Engineer: The target is a bacterial nuclease: MTKRWVINASPIISLTKIDRIHLLEQLCDKMVIPQGVADEIKLGGYNDSAAIWIEKHAQPFIQPVSVIDPKVANWDLGLGESHVLSWAIEHSGYEAVLDDLAARKAAKVLQIPVRGTISVVILAKQQGFITSVREDLESLIEVGLRISPTLMKQAIALAGEA

The starting design is a 77-residue minibinder: QASSSRAARRIARLLRYFAAFLSLLAAINERARNRDDDDDDDDDDDDDDDDGGQDYDDEDLPFFAQNFMRDMYSLLV

Predicted starting complex, target first:
Amino acid sequence: MTKRWVINASPIISLTKIDRIHLLEQLCDKMVIPQGVADEIKLGGYNDSAAIWIEKHAQPFIQPVSVIDPKVANWDLGLGESHVLSWAIEHSGYEAVLDDLAARKAAKVLQIPVRGTISVVILAKQQGFITSVREDLESLIEVGLRISPTLMKQAIALAGEA
Amino acid sequence: QASSSRAARRIARLLRYFAAFLSLLAAINERARNRDDDDDDDDDDDDDDDDGGQDYDDEDLPFFAQNFMRDMYSLLV
């Protein structure tokens, strides 16, 4: 089955900070980063690991998004989220990868498949690309992720880690 | 027997995933009951300030269930 992902800034920033950016390419067959998302990450500065990764490695995945779809615009989301969801409306078979809860709610209403960074890590464990979801979630917490104890427990269990 | 061991490991893994999914559904149902009891003290801050979606809480449980179902379909291939 072919996985096609269009990816927002937050998953890229989080995964580069914990040295797991390679999981995106391992888990999907086609990856798209909207130009607006890439530009947003570059504004974070040259010493930012995500900005470095965009500069050195992401160019093959960057695509323009010229118009925000009116159905997305109604949700008044950030620019990156709006470009991600607009891509997924215009290109069948894409799943949106983004962390913002309002954006994930919009995706659900618009019937766009969606997942966040935690779900990327869960999938990576399920497919054998990492050894421990707990360790990677702990790393994400150290770089700013906030997660409820209930959700942490469920994520570890869904990864098959008891 | 090696084939018997492989089948046993596959069954055990499927049972762990099934148990995890049932636990997730139970957590979703528990949260729904608590929401109906209205123990909300209206404390989401003075302003509606969504700081970019880095916070994952129990409101995300249904999204985990949706992702799990999609991913498990893929794992059965």
């Amino acid at each position: 089955m072919t996985k096609r992902w269009v990816i927002n800034a937050s998953p890229i920033i989080s995964l580069t900070k914990i040295d797991r950016i390679h999981l995106l390419e391992q888990l999907c067959d086609k990856m798209v980063i909207p130009q607006g998302v890439a530009d947003e990450i570059k504004l974070g500065g040259y010493n930012d690991s995500a900005a470095i990764w965009i500069e050195k490695h992401a160019q093959p995945f960057i695509q323009p998004v010229s118009v925000i779809d009116p159905k997305v615009a109604n949700w008044d989301l950030g620019l990156g989220e709006s470009h991600v969801l607009s891509w997924a409306i215009e290109h069948s078979g894409y799943e949106a990868v983004l962390d913002d809860l309002a954006a994930r709610k919009a995706a659900k209403v618009l019937q766009i498949p969606v997942r966040g960074t935690i779900s990327v890590v869960i999938l990576a464990k399920q497919q054998g690309f990492i050894t421990s979801v707990r360790e990677d979630l702990e790393s994400l917490i150290e770089v700013g992720l906030r997660i409820s104890p209930t959700l942490m427990k469920q994520a570890i269990a869904l990864a098959g880690e008891a | 027997q090696a084939s018997s061991s492989r089948a046993a490991r596959r069954i055990a893994r499927l049972l762990r995933y099934f148990a995890a999914f049932l636990s997730l559904l139970a957590a979703i149902n528990e949260r729904a009951r608590n929401r109906d009891d209205d123990d909300d003290d209206d404390d989401d801050d003075d302003d509606d300030d969504d700081d970019g979606g880095q916070d994952y809480d129990d409101e995300d449980l249904p999204f985990f269930a949706q992702n799990f179902m999609r991913d498990m379909y893929s794992l059965l291939v």

Where do they meet?

Analyst: The binder's first helix lies against the target's Gln154, Ala157 and Leu158. A short binder strand pairs with the target backbone at Arg146 and Ser148. The second helix covers a hydrophobic patch around the target's Ile118 and Leu151, bordered by the basic Arg104, Lys105, Lys108 and Arg115. All structures here are predicted, and the binding changes are computed from them, not measured.

Engineer: What happens with Asp58 to Asn, Glu59 to Ala and Asn67 to Arg, all in the second helix?

Analyst: Predicted affinity falls sharply, and the mutant cannot be placed reliably. Originally, Asp58 hydrogen-bonds to the target's Ser148, Glu59 pairs with its Lys105, and Asn67 bonds to its Ser119 and Val114 backbone. A long, positive arginine may fit badly beside the target's Arg115, though any of these mutations could contribute.

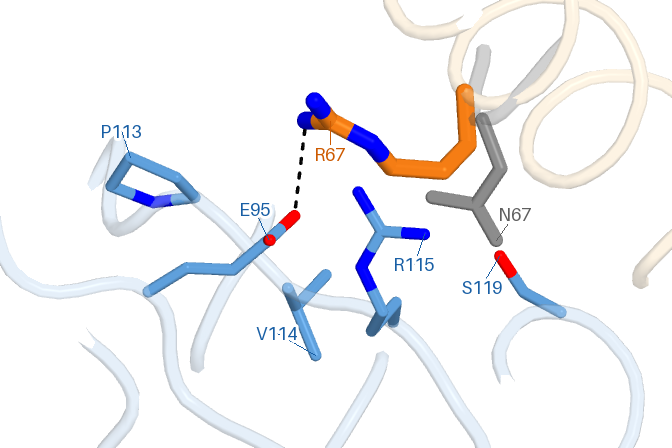
Asn67 to Arg, with the old side chain gray, the new one orange, and target residues including Val114, Arg115 and Ser119 blue. Here and below, any dashes link polar atoms that lie close in one sampled model; the text goes by what most predictions agree on, which may be fewer bonds.

Engineer: And Ala20 to Lys, Gln54 to Glu and Leu61 to Tyr?

Analyst: That is a far poorer predicted binder, with no dependable pose. The helical residues Ala20 and Leu61 rest against the target's Leu158 and Leu151 respectively, where larger side chains may not fit. On the strand, Gln54 hydrogen-bonds to the target's Ser10. The starting design stays.

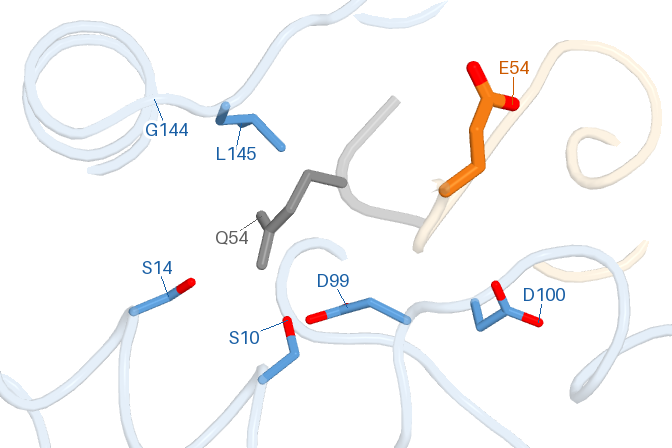
Gln54 to Glu, laid onto the earlier pose, near the target's Ser10, Asp99 and Asp100.

Engineer: What about Ser23 to Glu, Asp55 to Tyr and Gln66 to Glu?

Analyst: Predicted affinity rises, making this the best design so far. In the first helix, position 23 trades a hydrogen bond with the target's Gln154 for a salt bridge to its Lys153. In the second, Glu66 pairs with the target's Lys108, which glutamine only grazes. Tyr55 gives up a salt bridge to the target's Arg146 but still lies against it. The new charge pairs may outweigh that loss.

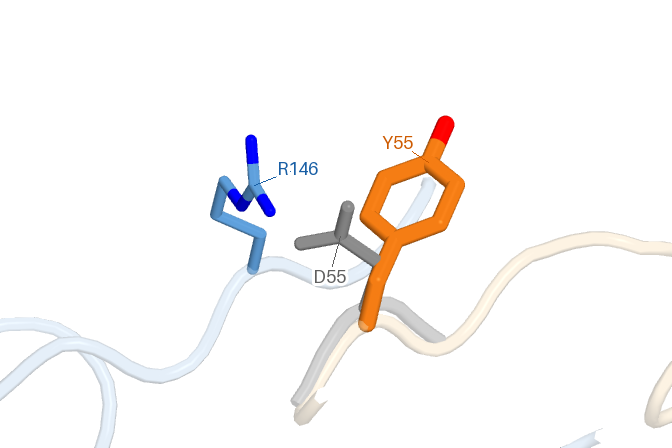
Asp55 to Tyr beside the target's Arg146.

Engineer: From there, Leu24 to Ile, Asp57 to Met and Glu66 to Trp?

Analyst: Predicted affinity falls steeply, and the placement becomes uncertain. Tryptophan cannot keep the salt bridge to the target's Lys108, and isoleucine, branched near the backbone, may fit its Gln154 and Leu158 less well than leucine. The binder's loop residue Asp57 has little contact to lose.

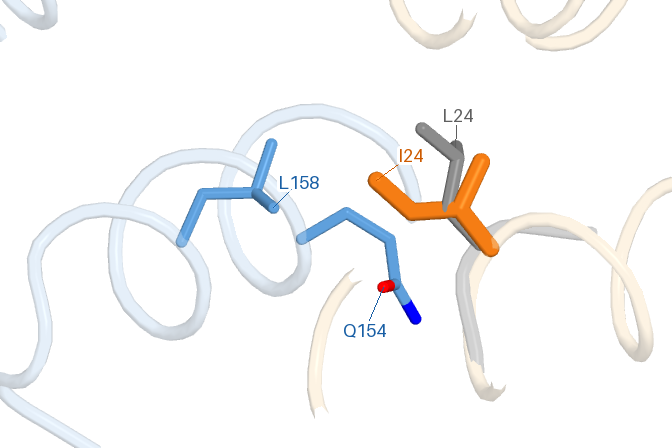
Leu24 to Ile with the target's Gln154 and Leu158.

Engineer: How do Ala20 to Asp, Tyr56 to Thr and Phe63 to Leu fare?

Analyst: They give a poorer predicted binder. Tyr56 reaches from the strand to the target's Ile118, Leu145 and Ile147, and hydrogen-bonds to its Asp99 and Thr117 backbone. Threonine loses all that, although the binder's Tyr55 takes over the Asp99 bond. Leu63 keeps only the target's Val114 from the ring's broad contact, while Asp20 keeps alanine's neighbours. Losing the aromatic rings is the likely cost.

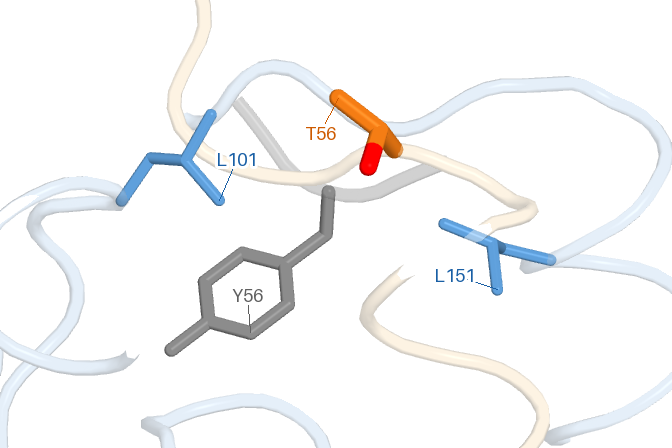
Tyr56 to Thr near the target's Leu101 and Leu151, with the old binder laid onto the new pose.

Engineer: And the loop mutations Asp41 to Ser and Gly53 to Ser?

Analyst: Predicted affinity is essentially unchanged. Position 41 has no lasting contact either way, and Ser53 only brushes the target's Arg146, so little seems at stake. Neither is kept.

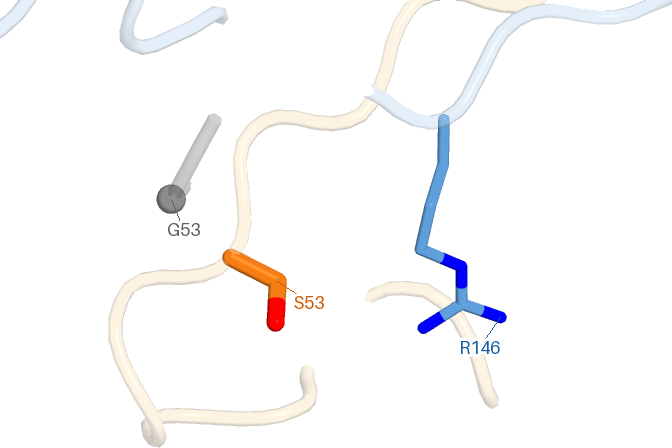
Gly53 to Ser by the target's Arg146, with the old binder laid onto the new pose.

Engineer: What do Tyr17 to Arg and Glu23 to Arg do in the first helix?

Analyst: The mutant is a better predicted binder, and both mutations carry forward. Arg17 lies along the same target residues as tyrosine, but adds hydrogen bonds to the target's Gln126 and Leu158 backbone. The binder's Asp71 also gains a backbone hydrogen bond with that glutamine. Arg23 loses the salt bridge to the target's Lys153, so Arg17 is the likelier contributor, though it is not isolated.

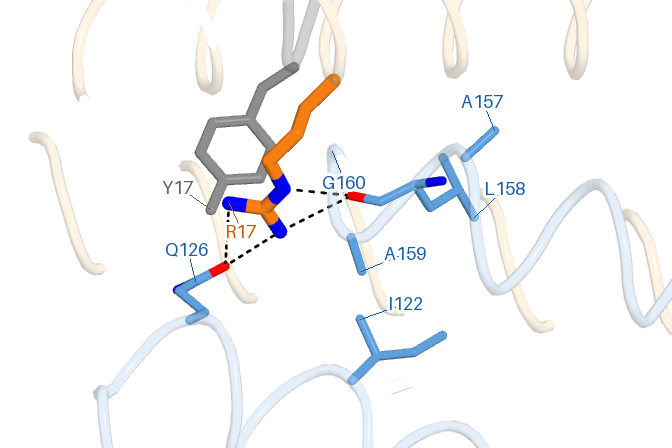
Tyr17 to Arg among the target's Gln126, Leu158, Ala159 and Gly160.

Engineer: What about Arg17 to Asn, Ala20 to Val and Met72 to Ala?

Analyst: Predicted affinity falls a long way, with no trustworthy pose. Asparagine is probably too short to bridge the target's Gln126 and Leu158, and valine may crowd its Ala157. Met72, in the second helix, makes only glancing contact beforehand.

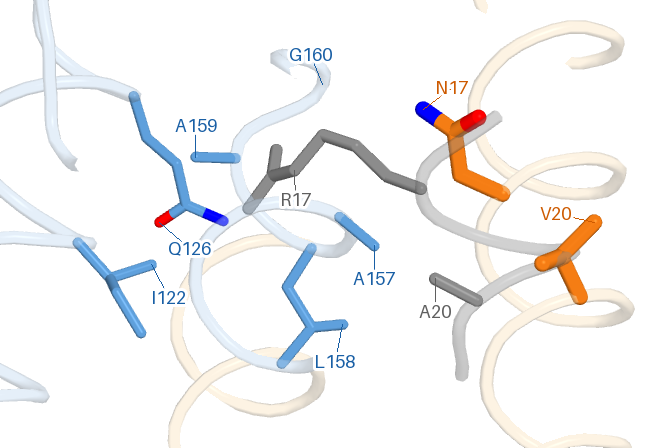
Arg17 to Asn and Ala20 to Val near the target's Gln126, Ala157 and Leu158.

Engineer: And Glu66 to Gln, Asn67 to Leu and Arg70 to Asn, along the second helix?

Analyst: This is a much poorer predicted binder, and its position is unresolved. Neutral residues at 66 and 70 cannot form the salt bridges to the target's Lys108 and Glu95. Leucine resembles asparagine in size, but its side chain cannot hydrogen-bond. Together, those polar losses could explain the fall.

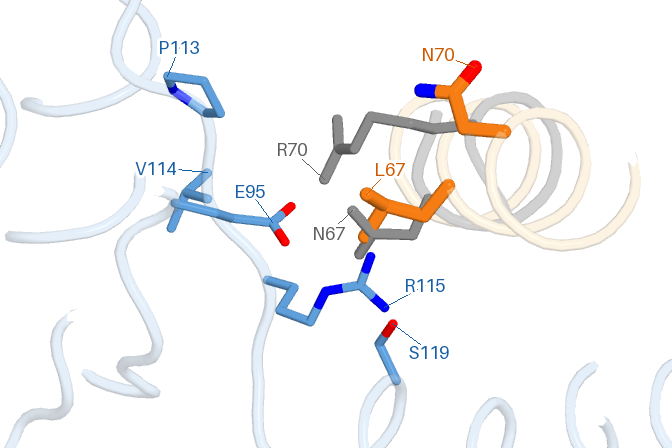
Asn67 to Leu and Arg70 to Asn near the target's Glu95, Arg115 and Ser119.

Engineer: How about Phe64 to Asp, Asn67 to Asp and Leu75 to Glu?

Analyst: Predicted affinity falls heavily, and no reliable complex emerges. Phe64 normally sits among the target's Ile118, Leu151, Ala155 and Leu158, where burying a charge should be costly. Asp67 lacks asparagine's hydrogen-bond donor, and Glu75 replaces a nonpolar contact with the target's Gln126.

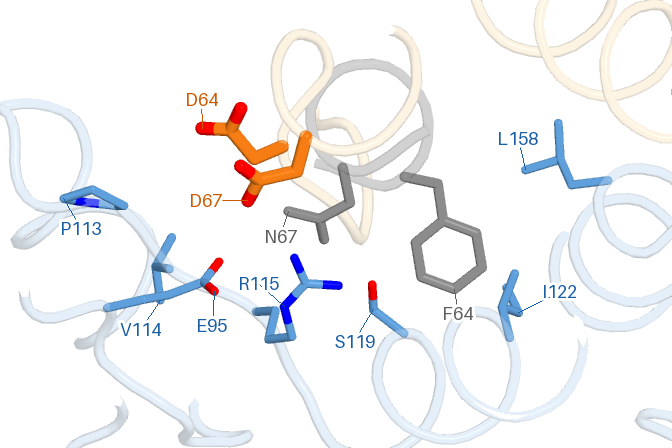
Asn67 to Asp and Phe64 to Asp, laid onto the earlier pose, near the target's Val114, Ser119 and Leu158.

Engineer: What comes of Phe63 to Tyr and Leu75 to Ser?

Analyst: A poorer predicted binder. Tyr63 still meets the target's Arg104, Lys108 and Val114 but leaves its Lys105, and the small Ser75 no longer holds contact with its Gln126. Reduced packing may outweigh a regained salt bridge between the binder's Asp71 and the target's Lys3.

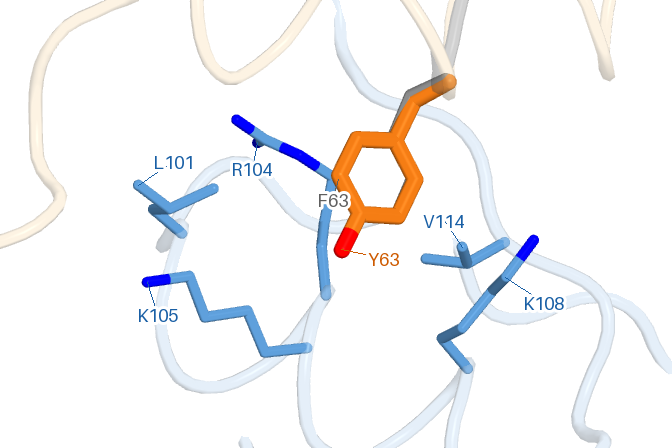
Phe63 to Tyr against the target's Arg104, Lys105, Lys108 and Val114.

Engineer: And Arg17 to Lys, Arg70 to Tyr and Met72 to Glu?

Analyst: Predicted affinity falls sharply. Lys17 keeps the charge but loses the hydrogen bonds to the target's Gln126 and Leu158, suggesting that arginine's forked tip matters. Tyr70 loses the salt bridge to the target's Glu95. A new bond from Glu72 to the target's Gln126 apparently cannot compensate.

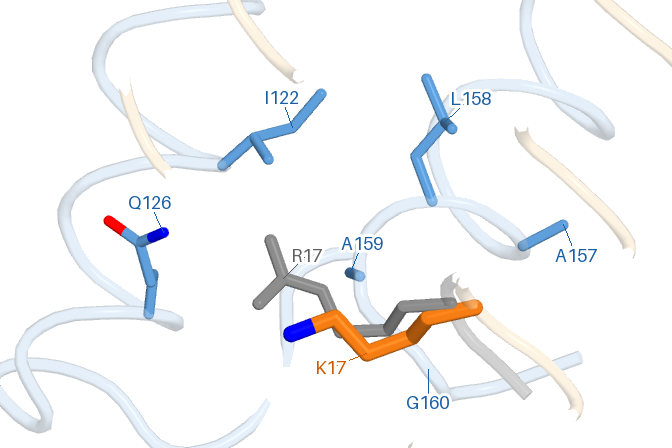
Arg17 to Lys beside the target's Gln126, Leu158 and Gly160.

Engineer: What about Phe21 to Lys with Asn67 to Ile?

Analyst: The pair makes a far poorer predicted binder, without a credible pose. Isoleucine cannot supply the hydrogen bonds to the target's Val114 and Ser119. Phe21, in the first helix, only skims the target's Leu158, so the contacts say little about its share.

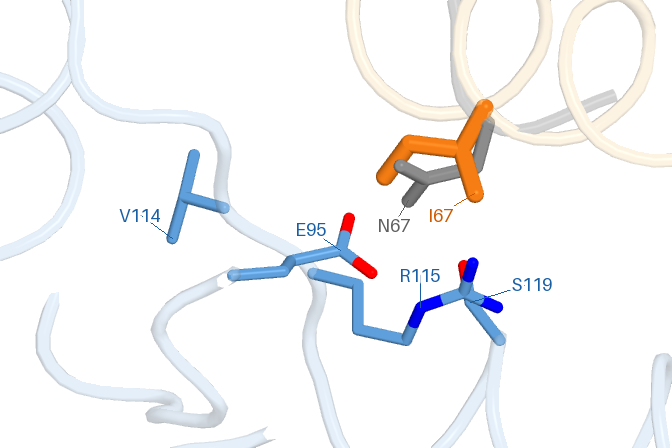
Asn67 to Ile near the target's Val114, Arg115 and Ser119.

Engineer: How do Phe68 to Asn and Leu75 to Gln fare in the second helix?

Analyst: There is a large fall in predicted affinity. Asn68 still touches the target's Leu158, but a small amide probably covers it less well than a ring. Gln75 only grazes the target's Leu123 and Gln126. The binder's Arg17 also loses its hydrogen bonds, so the disturbance seems to reach the first helix.

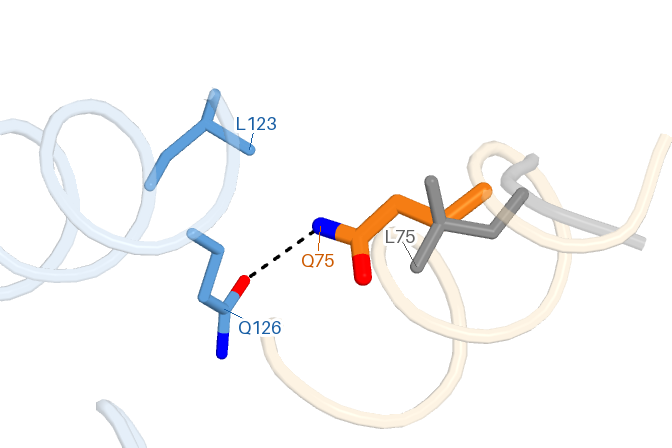
Leu75 to Gln with the target's Leu123 and Gln126.

Engineer: And Asp51 to Tyr with Glu59 to Ile?

Analyst: Predicted affinity falls greatly. Tyr51 adds a loop contact with the target's Arg146, and Ile59 exchanges a salt bridge to its Lys105 for packing against its Leu101. Those local changes do not readily explain so large a fall, though the binder's Arg17 again loses its hydrogen bonds.

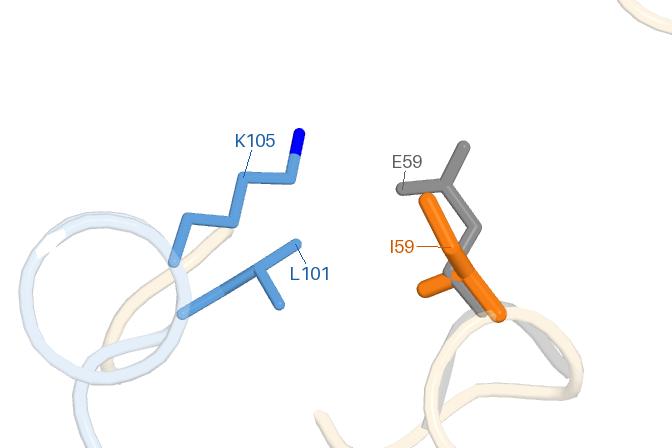
Glu59 to Ile by the target's Leu101 and Lys105.

Engineer: What happens with Asp57 to Gly, Glu59 to Ala and Ser74 to Asp?

Analyst: Predicted affinity rises, and this becomes the best design so far. Near the end of the second helix, Asp74 forms a salt bridge with the target's Lys3, a plausible source of the gain. Gly57 touches the target as lightly as aspartate does. Ala59 loses the pairing with the target's Lys105, which therefore looks dispensable.

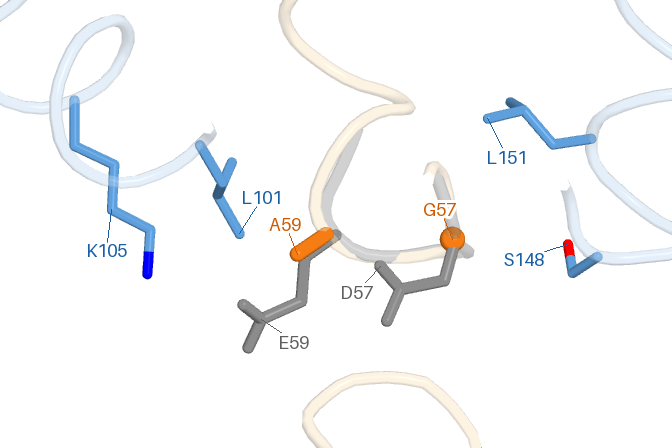
Glu59 to Ala and Asp57 to Gly near the target's Leu101, Lys105, Ser148 and Leu151.

Engineer: From that design, Gly53 to Ser and Asn67 to Glu?

Analyst: The mutant is a poorer predicted binder. Glu67 still bonds to the target's Ser119, but its backbone partner switches from Val114 to Gly116. The binder's Leu24, Asp60 and Phe63 lose some packing. Since Ser53 appears in an earlier neutral mutant, glutamate is the likelier cause.

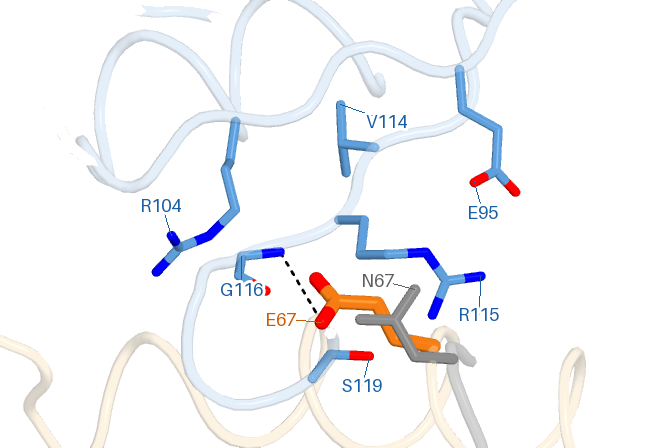
Asn67 to Glu among the target's Val114, Gly116 and Ser119.

Engineer: And Asp45 to Glu, Gln54 to Asn and Asn67 to Glu?

Analyst: Predicted affinity falls. Loop position 45 has no persistent contact, and Asn54 keeps the strand pairing while adding a bond to the target's Ser10. Glu67 stays against the target's Val114 and Ser119 but bonds to neither, which again suggests a need for the amide.

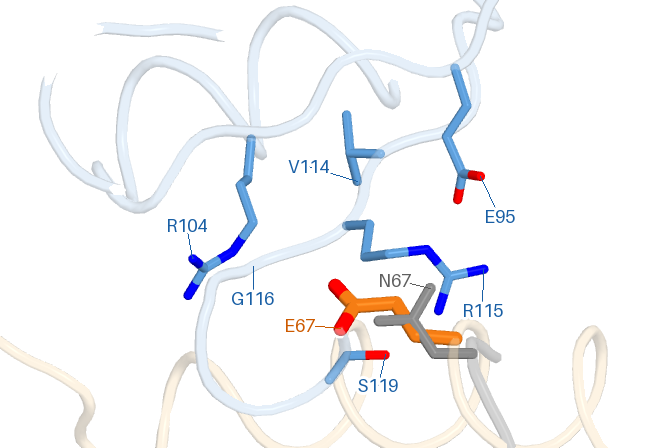
Asn67 to Glu beside the target's Val114, Arg115 and Ser119.

Engineer: What about Phe21 to Met with Asn67 to Glu?

Analyst: That is a much poorer predicted binder. Glu67 bonds to the target's Ser119 but not its Val114, and the binder's Arg17 loses its bond to the target's Gln126 and contact with its Ala159 and Gly160. Met21, like phenylalanine, hardly meets the target, so the ring may matter by supporting the binder's own helices.

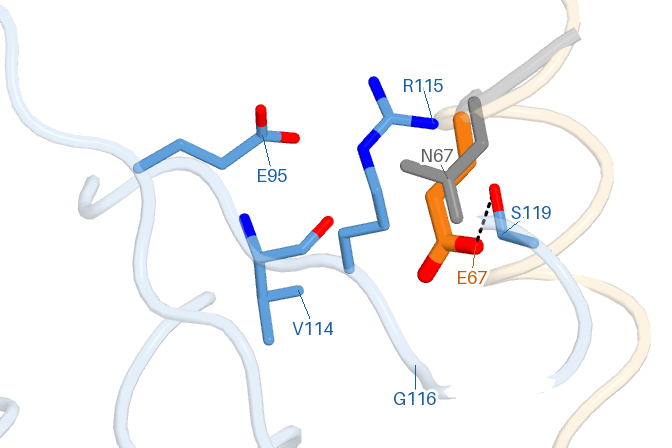
Asn67 to Glu near the target's Glu95, Val114 and Ser119.

Engineer: Which design is best overall?

Analyst: The one carrying Arg17, Arg23, Tyr55, Gly57, Ala59, Glu66 and Asp74. It is a far better predicted binder than the start, with a confidently modelled interface. Its sequence is: QASSSRAARRIARLLRRFAAFLRLLAAINERARNRDDDDDDDDDDDDDDDDGGQYYGDADLPFFAENFMRDMYDLLV

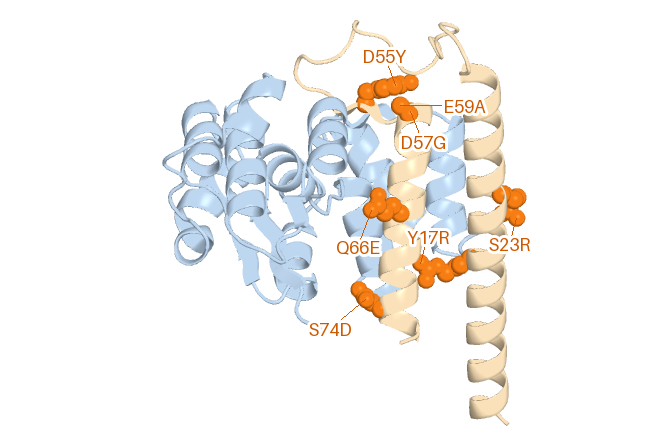
The whole final complex, with the target pale blue, the binder pale orange and side chains that differ from the start as orange spheres.

Engineer: So what does this target want from a binder?

Analyst: Because the mutations come in groups, individual roles are inferred. The predictions favor an aromatic core: Tyr56 on a paired strand, reaching the target's Asp99, Phe63 against its Val114 and nearby basic side chains, and Phe64 and Phe68 over the hydrophobic surface around its Leu158. Small Ala20 and nonpolar Leu24 and Leu75 complete the packing.

They also favor precise hydrogen bonding, from Asn67 to the target's Val114 backbone and Ser119, and from Arg17 to its Gln126 and Leu158 backbone. Around the edge, acids at binder positions 60, 66, 71 and 74 meet the target's Arg104, Lys108, Arg115 and Lys3, while Arg70 meets its Glu95.

Binder positions 23, 41, 53, 55, 57 and 59 tolerate at least some change. The predictions argue against replacing Asn67, shortening Arg17 even to lysine, shrinking the core rings, or putting polar side chains on the hydrophobic patch.